A tryptophan followed by a proline marks one loop of the target, a PemK-like, MazF-like toxin from a type II toxin-antitoxin system of Rhizobium. The binder is a nanobody, numbered sequentially rather than by an antibody scheme. Every structure and binding effect here is computed, not measured.

Target: MKLPAPAPGLVVRYAFLWKEDHDKGRYEAAKDRPCAIVLAANLRETAEIQIVVVPITHSAPAPEEVSASLEMPRAVARTLGLDGGRHWVRLTQLNRFIWPGYDLRPRPDVPERVDYGFIPEAFFKRIKSAILAENKRKKLSFTPRDE

Starting nanobody: QVQLVESGGGSVQAGGSLRLSCAASGNTSSLDRFGWFRQAPGKEREGVAALYRDVDYTYYADSVKGRFTVSLDNAKNTVYLQMNSLKPEDTALYYCAANDPKFSRERRRAGKIQYWGQGTQVTVSA

Predicted structure:
Amino acid sequence: MKLPAPAPGLVVRYAFLWKEDHDKGRYEAAKDRPCAIVLAANLRETAEIQIVVVPITHSAPAPEEVSASLEMPRAVARTLGLDGGRHWVRLTQLNRFIWPGYDLRPRPDVPERVDYGFIPEAFFKRIKSAILAENKRKKLSFTPRDE
Amino acid sequence: QVQLVESGGGSVQAGGSLRLSCAASGNTSSLDRFGWFRQAPGKEREGVAALYRDVDYTYYADSVKGRFTVSLDNAKNTVYLQMNSLKPEDTALYYCAANDPKFSRERRRAGKIQYWGQGTQVTVSA
Repeated sequence: MKLPAPAPGLVVRYAFLWKEDHDKGRYEAAKDRPCAIVLAANLRETAEIQIVVVPITHSAPAPEEVSASLEMPRAVARTLGLDGGRHWVRLTQLNRFIWPGYDLRPRPDVPERVDYGFIPEAFFKRIKSAILAENKRKKLSFTPRDE
Repeated sequence: QVQLVESGGGSVQAGGSLRLSCAASGNTSSLDRFGWFRQAPGKEREGVAALYRDVDYTYYADSVKGRFTVSLDNAKNTVYLQMNSLKPEDTALYYCAANDPKFSRERRRAGKIQYWGQGTQVTVSA
């Protein structure tokens, strides 16, 4: 399977592991989902790229979680080839791994690809700003997938 | 044990090309990642290019993208680095590297380099 070069804004099908499951000792996600790459850091000493992703979900946030989520515009979801439902980016639970890792998954509809393409710049800027704000509030939780 | 032996280094004028080879011998069937690294005098060693046996993905340092190509010949257990449009700043000792990462069902080693070659010198004159 040919894999894309990872970069911020790229959406990939990924077996995202929630913190609750990781805290219970699980290493495998229950399901895969679209996830947006928000960081791709070049690790020059090992010739590797460290990736951080956030999950995209159909689950509307609970009222107390609204500030920790960003609804994806329907036009952005269509550009990415996502289904016609509503989508939210969850901003405070992140997975971290070395590309390509072991948790990328083929798209259900296009099994020779793992990616959905790039989030349009305007929406990706909103995601980055929101994550940075949550980081300043010390609300981010990172789950390492390769450690 | 695995041994890595580099060849193909030498001197070339800027704009020229060289092809480095790295022959792997020994118990090579478990190796899953191969890479090229370089170290110029007085500088830290840096990654140049890497590939995976089982995944069609290649890493390139920004400074070499579009000029260098890494490839693997499975039949010969040989990794190549084709270096085109060479610049004086590409002058360095080039090392081949490979991993035989062990992993559990749930985890795999990342970032660890198990095997290194002795290096081959590349010198690019203005």

Each step makes two substitutions in the template, the best nanobody so far.

In the nanobody, CDR2 Tyr52 rests on target Pro100, while CDR3 Arg107 grazes target His22 and Glu147. What do Y52R and R107Y do?

Prediction: The design ranks far worse, with no reliable pose. Losing an aromatic ring against proline may contribute.

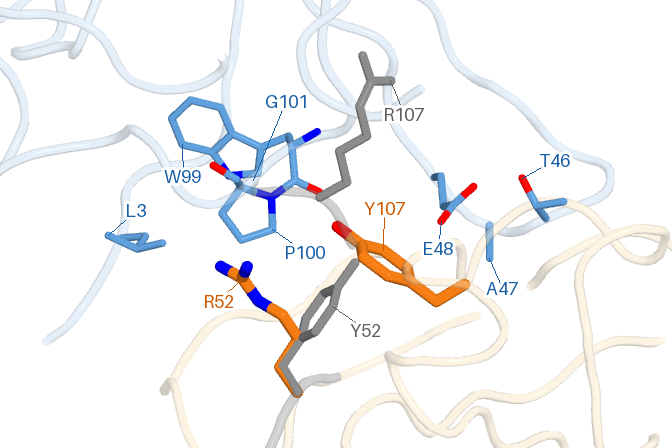
Y52R and R107Y on the earlier pose, with old side chains gray, new ones orange, and target residues, including Trp99 and Pro100, blue. Throughout, dashed lines are the polar contacts of just the one model drawn; some don't hold up in repeat predictions, and the text doesn't count them.

CDR2 Tyr59 hydrogen-bonds to target Asn42 and lies against it, Ala47, Glu48 and Ile49. CDR3 Arg108 contacts target Tyr102. How do Y59F and R108K fare?

Prediction: Computed binding goes down. Phe59, lacking the hydroxyl, loses the hydrogen bond and touches only target Asn42 and Ala47, while Lys108 merely brushes the target's C terminus. Either change could be responsible.

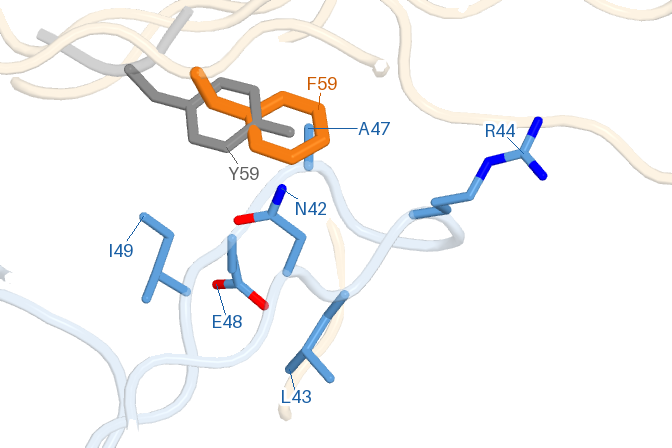
Y59F beside target Asn42, Ala47, Glu48 and Ile49.

Neither Pro101 nor Glu106 of CDR3 contacts the target steadily. What follows from P101E and E106R?

Prediction: The pair is computed to be favorable and enters the template. Glu101 hydrogen-bonds through its backbone to target Tyr102, despite lying near the like-charged target Glu48; Arg106 has no steady partner. Removing proline may let the loop settle differently.

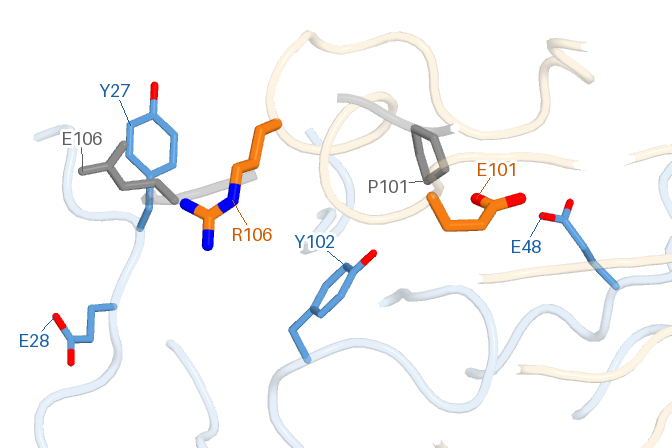
P101E and E106R with target Tyr27, Glu48 and Tyr102.

CDR3 Asn99 and Ser104 also lack lasting target contacts. What about N99D and S104L?

Prediction: Computed binding goes up, and both are carried forward. Asp99 gains no steady contact, and Leu104 only skims target Gly101 and Tyr102, too little to explain the gain.

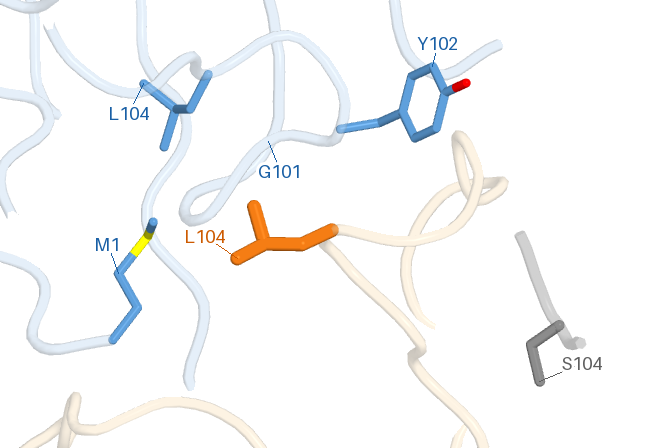
S104L near target Gly101 and Tyr102.

CDR2 Val55 leans on target Leu3; CDR3 Phe103 has no steady partner. How do V55A and F103Y compare?

Prediction: They are predicted to impair binding greatly. Ala55 still meets Leu3, but binder Asp56 loses its backbone hydrogen bonds to target Met1 and Leu3, and binder Tyr59 its bond to target Asn42. Valine's bulk may help seat CDR2.

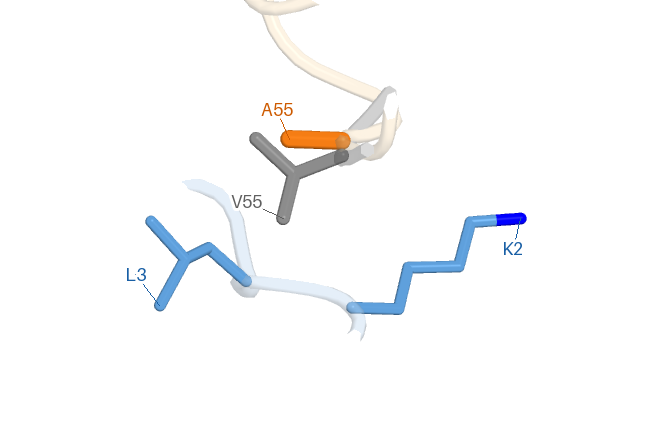
V55A beside target Lys2 and Leu3.

CDR1 Arg33 hydrogen-bonds to the backbone of target Thr46 and Ala47 and touches Glu48. CDR2 Asp56 pairs with the target's backbone at Met1 and Leu3 and touches Lys2. What happens with R33S and D56E?

Prediction: The step is computed to be strongly unfavorable, and the pose becomes uncertain. Serine is probably too short to replace arginine's bonds, though Glu56 may also matter.

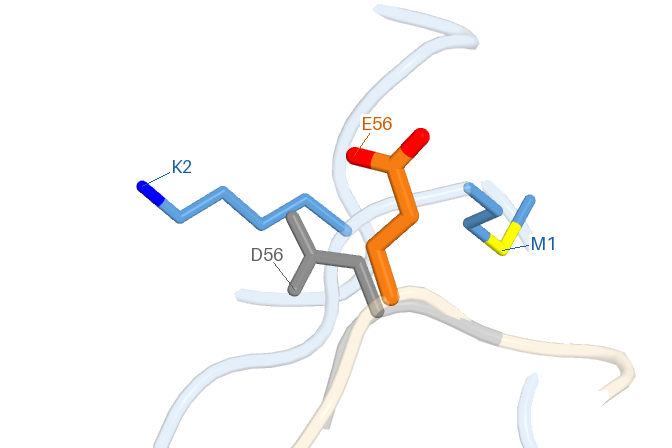
D56E on the earlier pose, beside target Met1 and Lys2.

Binder Val55 and Tyr57 share target Leu3, and the tyrosine also covers target Pro6, Trp99 and Pro100. What is the effect of V55N and Y57E?

Prediction: Computed binding drops sharply, leaving no dependable pose. An amide and a carboxylate probably suit this hydrophobic patch poorly.

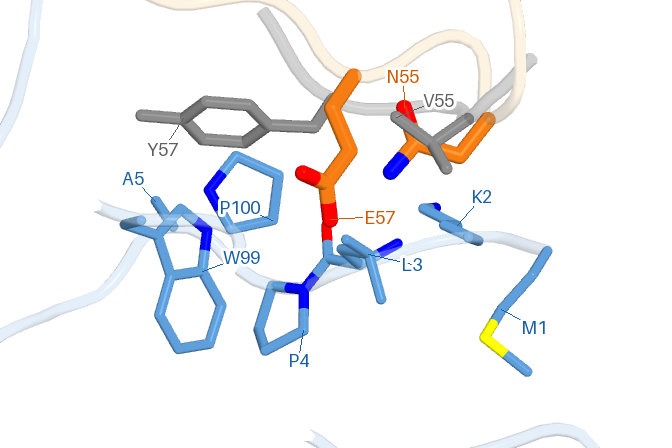
V55N and Y57E on the earlier pose, near target Leu3, Trp99 and Pro100.

Binder Tyr52 sits on target Pro100, and binder Arg106 now grazes target Tyr102. Where does Y52R with R106W rank?

Prediction: It ranks far worse and cannot be placed with confidence. Suspicion falls on the recurring Y52R, although it is never tested alone.

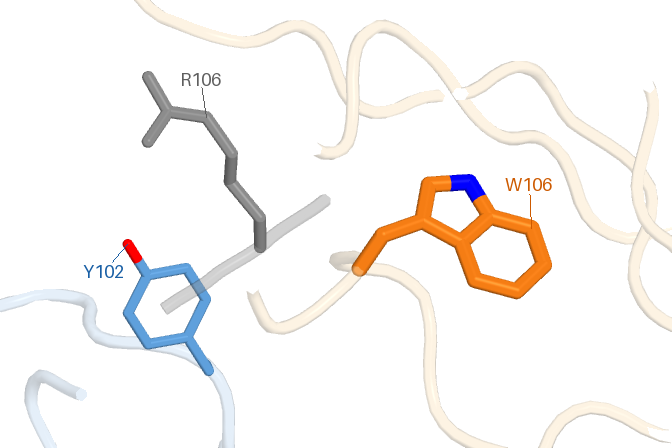
R106W with target Tyr102.

Suppose binder Arg33, bonded to the target's backbone, and binder Tyr57, on the hydrophobic patch, change together. What do R33L and Y57F give?

Prediction: They are predicted to destabilize the complex severely, and no trustworthy pose emerges. Leucine's side chain cannot donate hydrogen bonds, a plausible cause, but the lost tyrosine hydroxyl may count too.

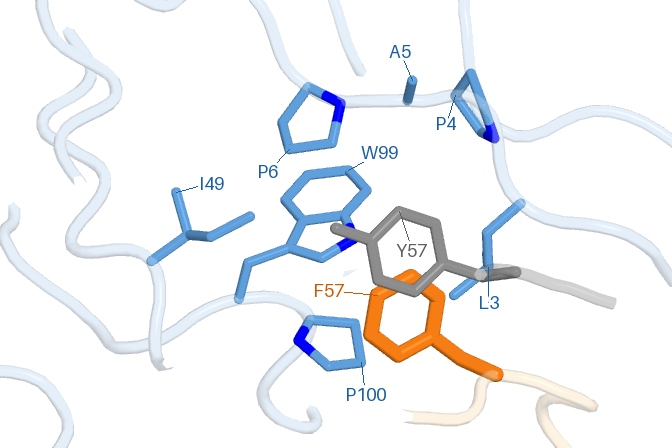
Y57F among target Leu3, Pro6, Trp99 and Pro100.

Binder Phe103 has no firm contact, and binder Arg106 only a faint one with target Tyr102. What comes of F103Y and R106S?

Prediction: Computed binding is about unchanged, so the template stays. Yet Tyr103 hydrogen-bonds to target Glu48, pairs with the backbone of Tyr102, and lies against Ile98 and Pro100. Added contacts need not bring a net gain.

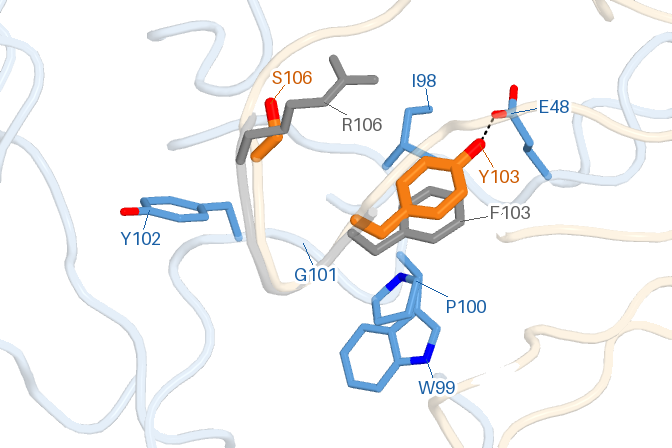
F103Y and R106S with target Glu48, Ile98, Pro100 and Tyr102.

Near the unengaged binder Phe103, CDR3 Arg105 brushes target Tyr102. How do F103L and R105Y do?

Prediction: This variant ranks worse. Both new residues just skim Tyr102, and the contacts offer no clear reason.

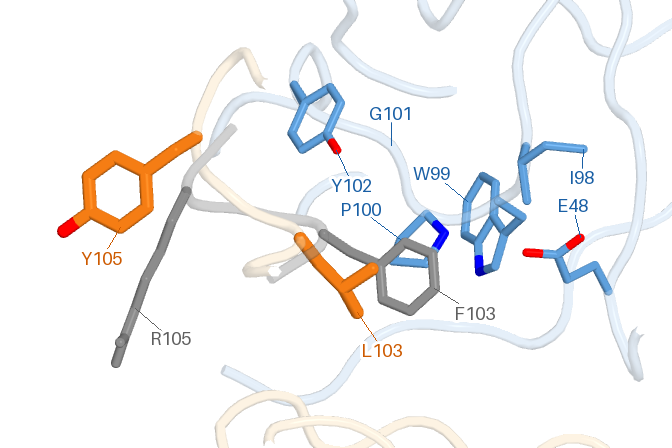
F103L and R105Y near target Pro100 and Tyr102.

Binder Arg33 holds the backbone of target Thr46 and Ala47, whereas CDR3 Ala110 makes no steady contact. What results from R33S and A110R?

Prediction: Computed binding falls steeply, without a credible pose. This again fits a need for Arg33's bonds, although a bulky Arg110 could add its own cost.

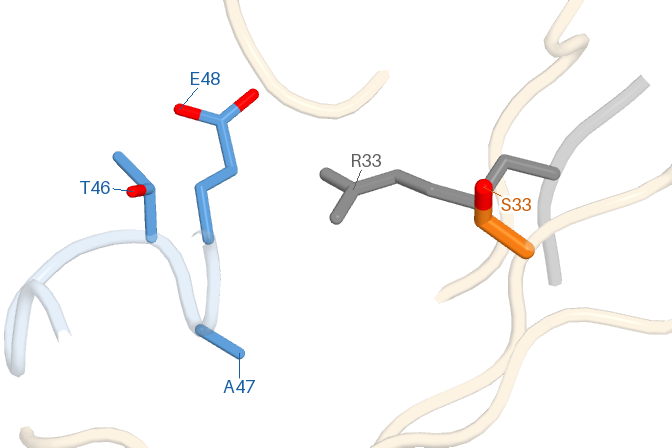
R33S beside target Thr46, Ala47 and Glu48.

With binder Val55 against target Leu3 and binder Phe103 unengaged, what do V55A and F103M change?

Prediction: The pair is computed to be unfavorable. Met103 reaches target Leu3 and Pro100, but Ala55 only grazes target Met1 and Leu3. Both steps containing V55A lose ground, suggesting that alanine is too small.

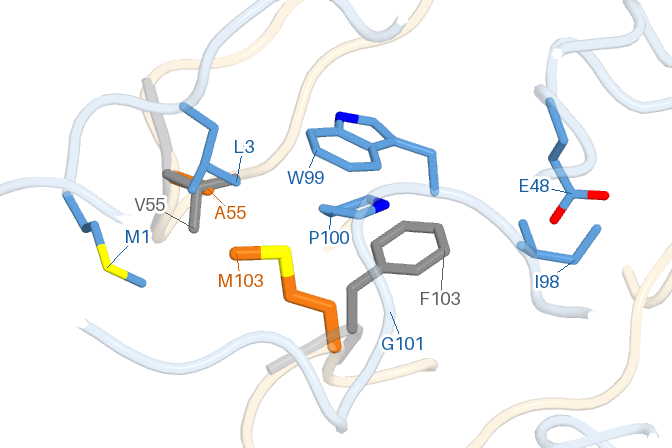
V55A and F103M with target Met1, Leu3 and Pro100.

In CDR3, Leu104 lightly touches target Gly101 and Tyr102, as Ile113 does target Glu45 and Thr46. What about L104N and I113L?

Prediction: The design ranks far worse. Asn104 keeps a faint contact with Tyr102, and Leu113 with Thr46. Such small differences do not explain so large a loss.

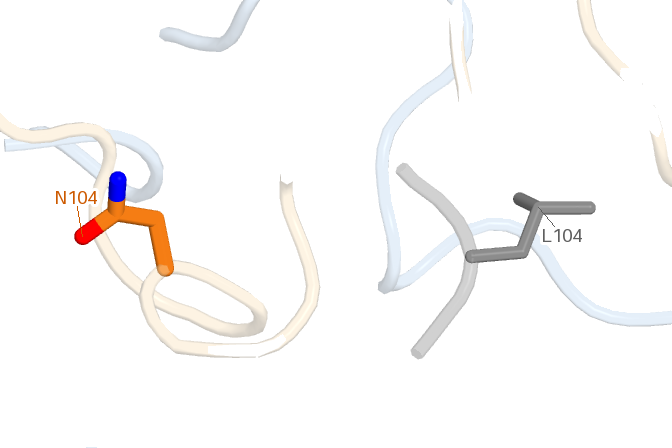
L104N, with no target residue near enough to draw.

Binder Arg106 skims target Tyr102, and binder Ile113 skims target Glu45 and Thr46. How do R106S and I113F fare?

Prediction: They are predicted to impair binding heavily, despite a new salt bridge from binder Arg109 to target Glu48. Ser106 brushes target Asp146, and Phe113 target Thr46. Since R106S is tolerated alongside F103Y, Phe113 is the likelier culprit, perhaps by altering the loop's shape.

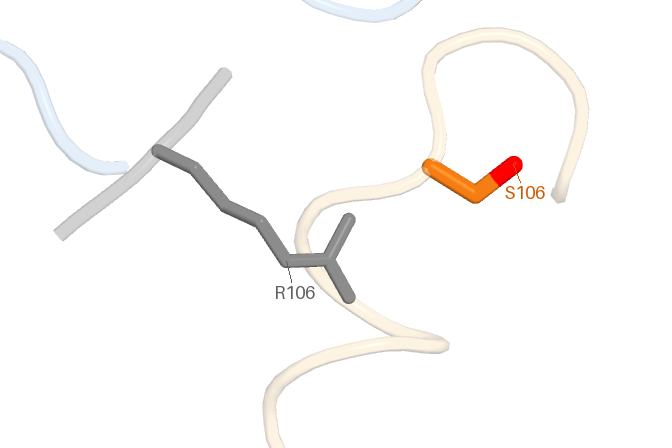
R106S, with no target residue in drawing range.

At the same two lightly touching positions, what do R106M and I113A do?

Prediction: The ranking hardly moves, and the template is kept. Met106 grazes target Asp146 and Glu147, Ala113 has no steady contact, and binder Arg107 gains a salt bridge to Asp146. Ile113's contacts seem dispensable, unless other changes compensate.

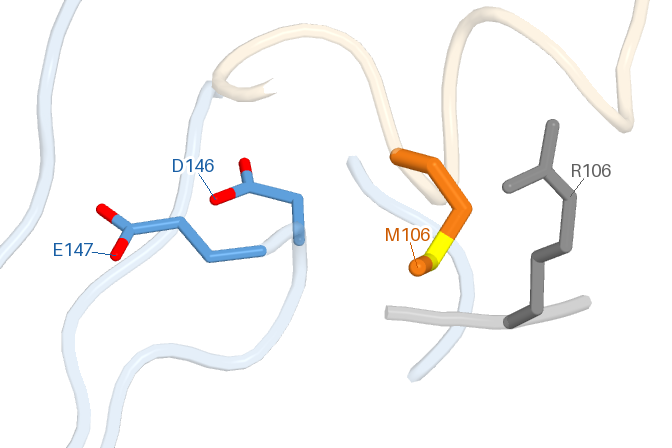
R106M near target Asp146 and Glu147.

Binder Arg33 and Asp56 grip the target's backbone, at Thr46 and Ala47 and at Met1 and Leu3 respectively. What follows from R33L and D56N?

Prediction: The step is computed to be highly unfavorable, and the nanobody sits differently. Leu33 has no lasting contact and Asn56 scarcely reaches Met1, consistent with losing both anchors.

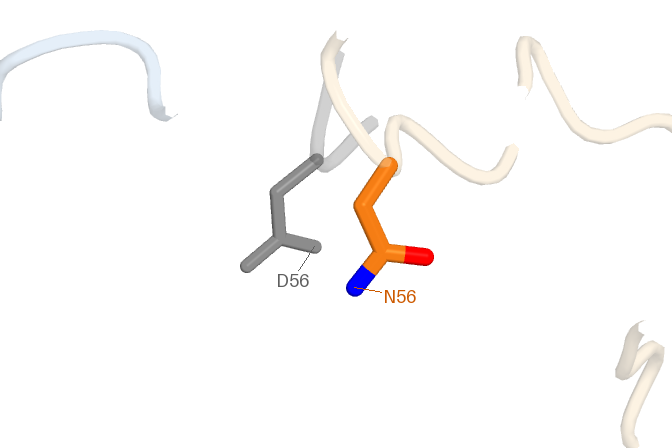
D56N, with no target residue close enough to show.

Binder Arg33 and Tyr59 both meet target Ala47 and Glu48, and the tyrosine bonds to target Asn42. What is the effect of R33K and Y59L?

Prediction: Computed binding goes far down, and the pose is unresolved. Lysine keeps the charge but lacks arginine's forked hydrogen-bonding group, while leucine has neither ring nor hydroxyl. Either loss may matter.

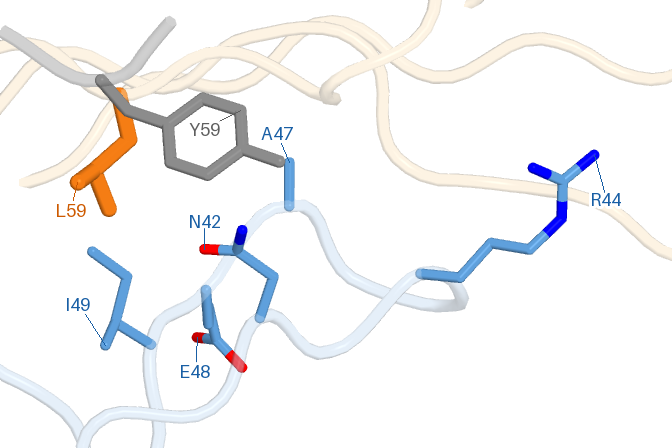
Y59L beside target Asn42, Ala47, Glu48 and Ile49.

The best design carries N99D, P101E, S104L and E106R, all in CDR3, and ranks far better than the start, with a confidently predicted interface.

Final nanobody: QVQLVESGGGSVQAGGSLRLSCAASGNTSSLDRFGWFRQAPGKEREGVAALYRDVDYTYYADSVKGRFTVSLDNAKNTVYLQMNSLKPEDTALYYCAADDEKFLRRRRRAGKIQYWGQGTQVTVSA

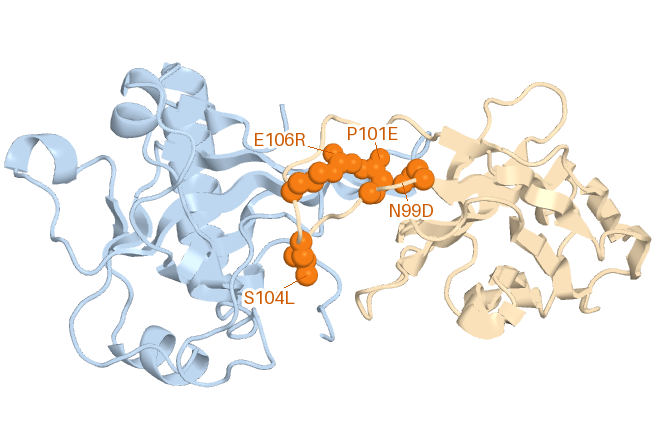
The final complex, with the target pale blue, the binder pale orange and the substituted side chains as orange spheres.

The predictions favor a binder that keeps Arg33 bonded to the backbone of target Thr46 and Ala47, Asp56 paired with the target's N-terminal backbone, and Tyr59 offering its hydroxyl to target Asn42. They also favor aromatic or branched nonpolar side chains, namely binder Tyr52, Val55 and Tyr57, over target Leu3, Pro6, Trp99 and Pro100. Framework Phe37 and Gly47 contact the target too, but are untested.

The computed gains lie in CDR3, at positions with little direct contact, and may reflect loop shape: in the final model, binder Arg108 forms a salt bridge with target Glu48 and rests on target Ile98. Because substitutions come in pairs, individual credit is uncertain. Still, the predictions argue against replacing binder Arg33 or Tyr59, shrinking Val55, putting charge on the hydrophobic patch, or assuming that a lightly touching position such as 113 accepts any side chain.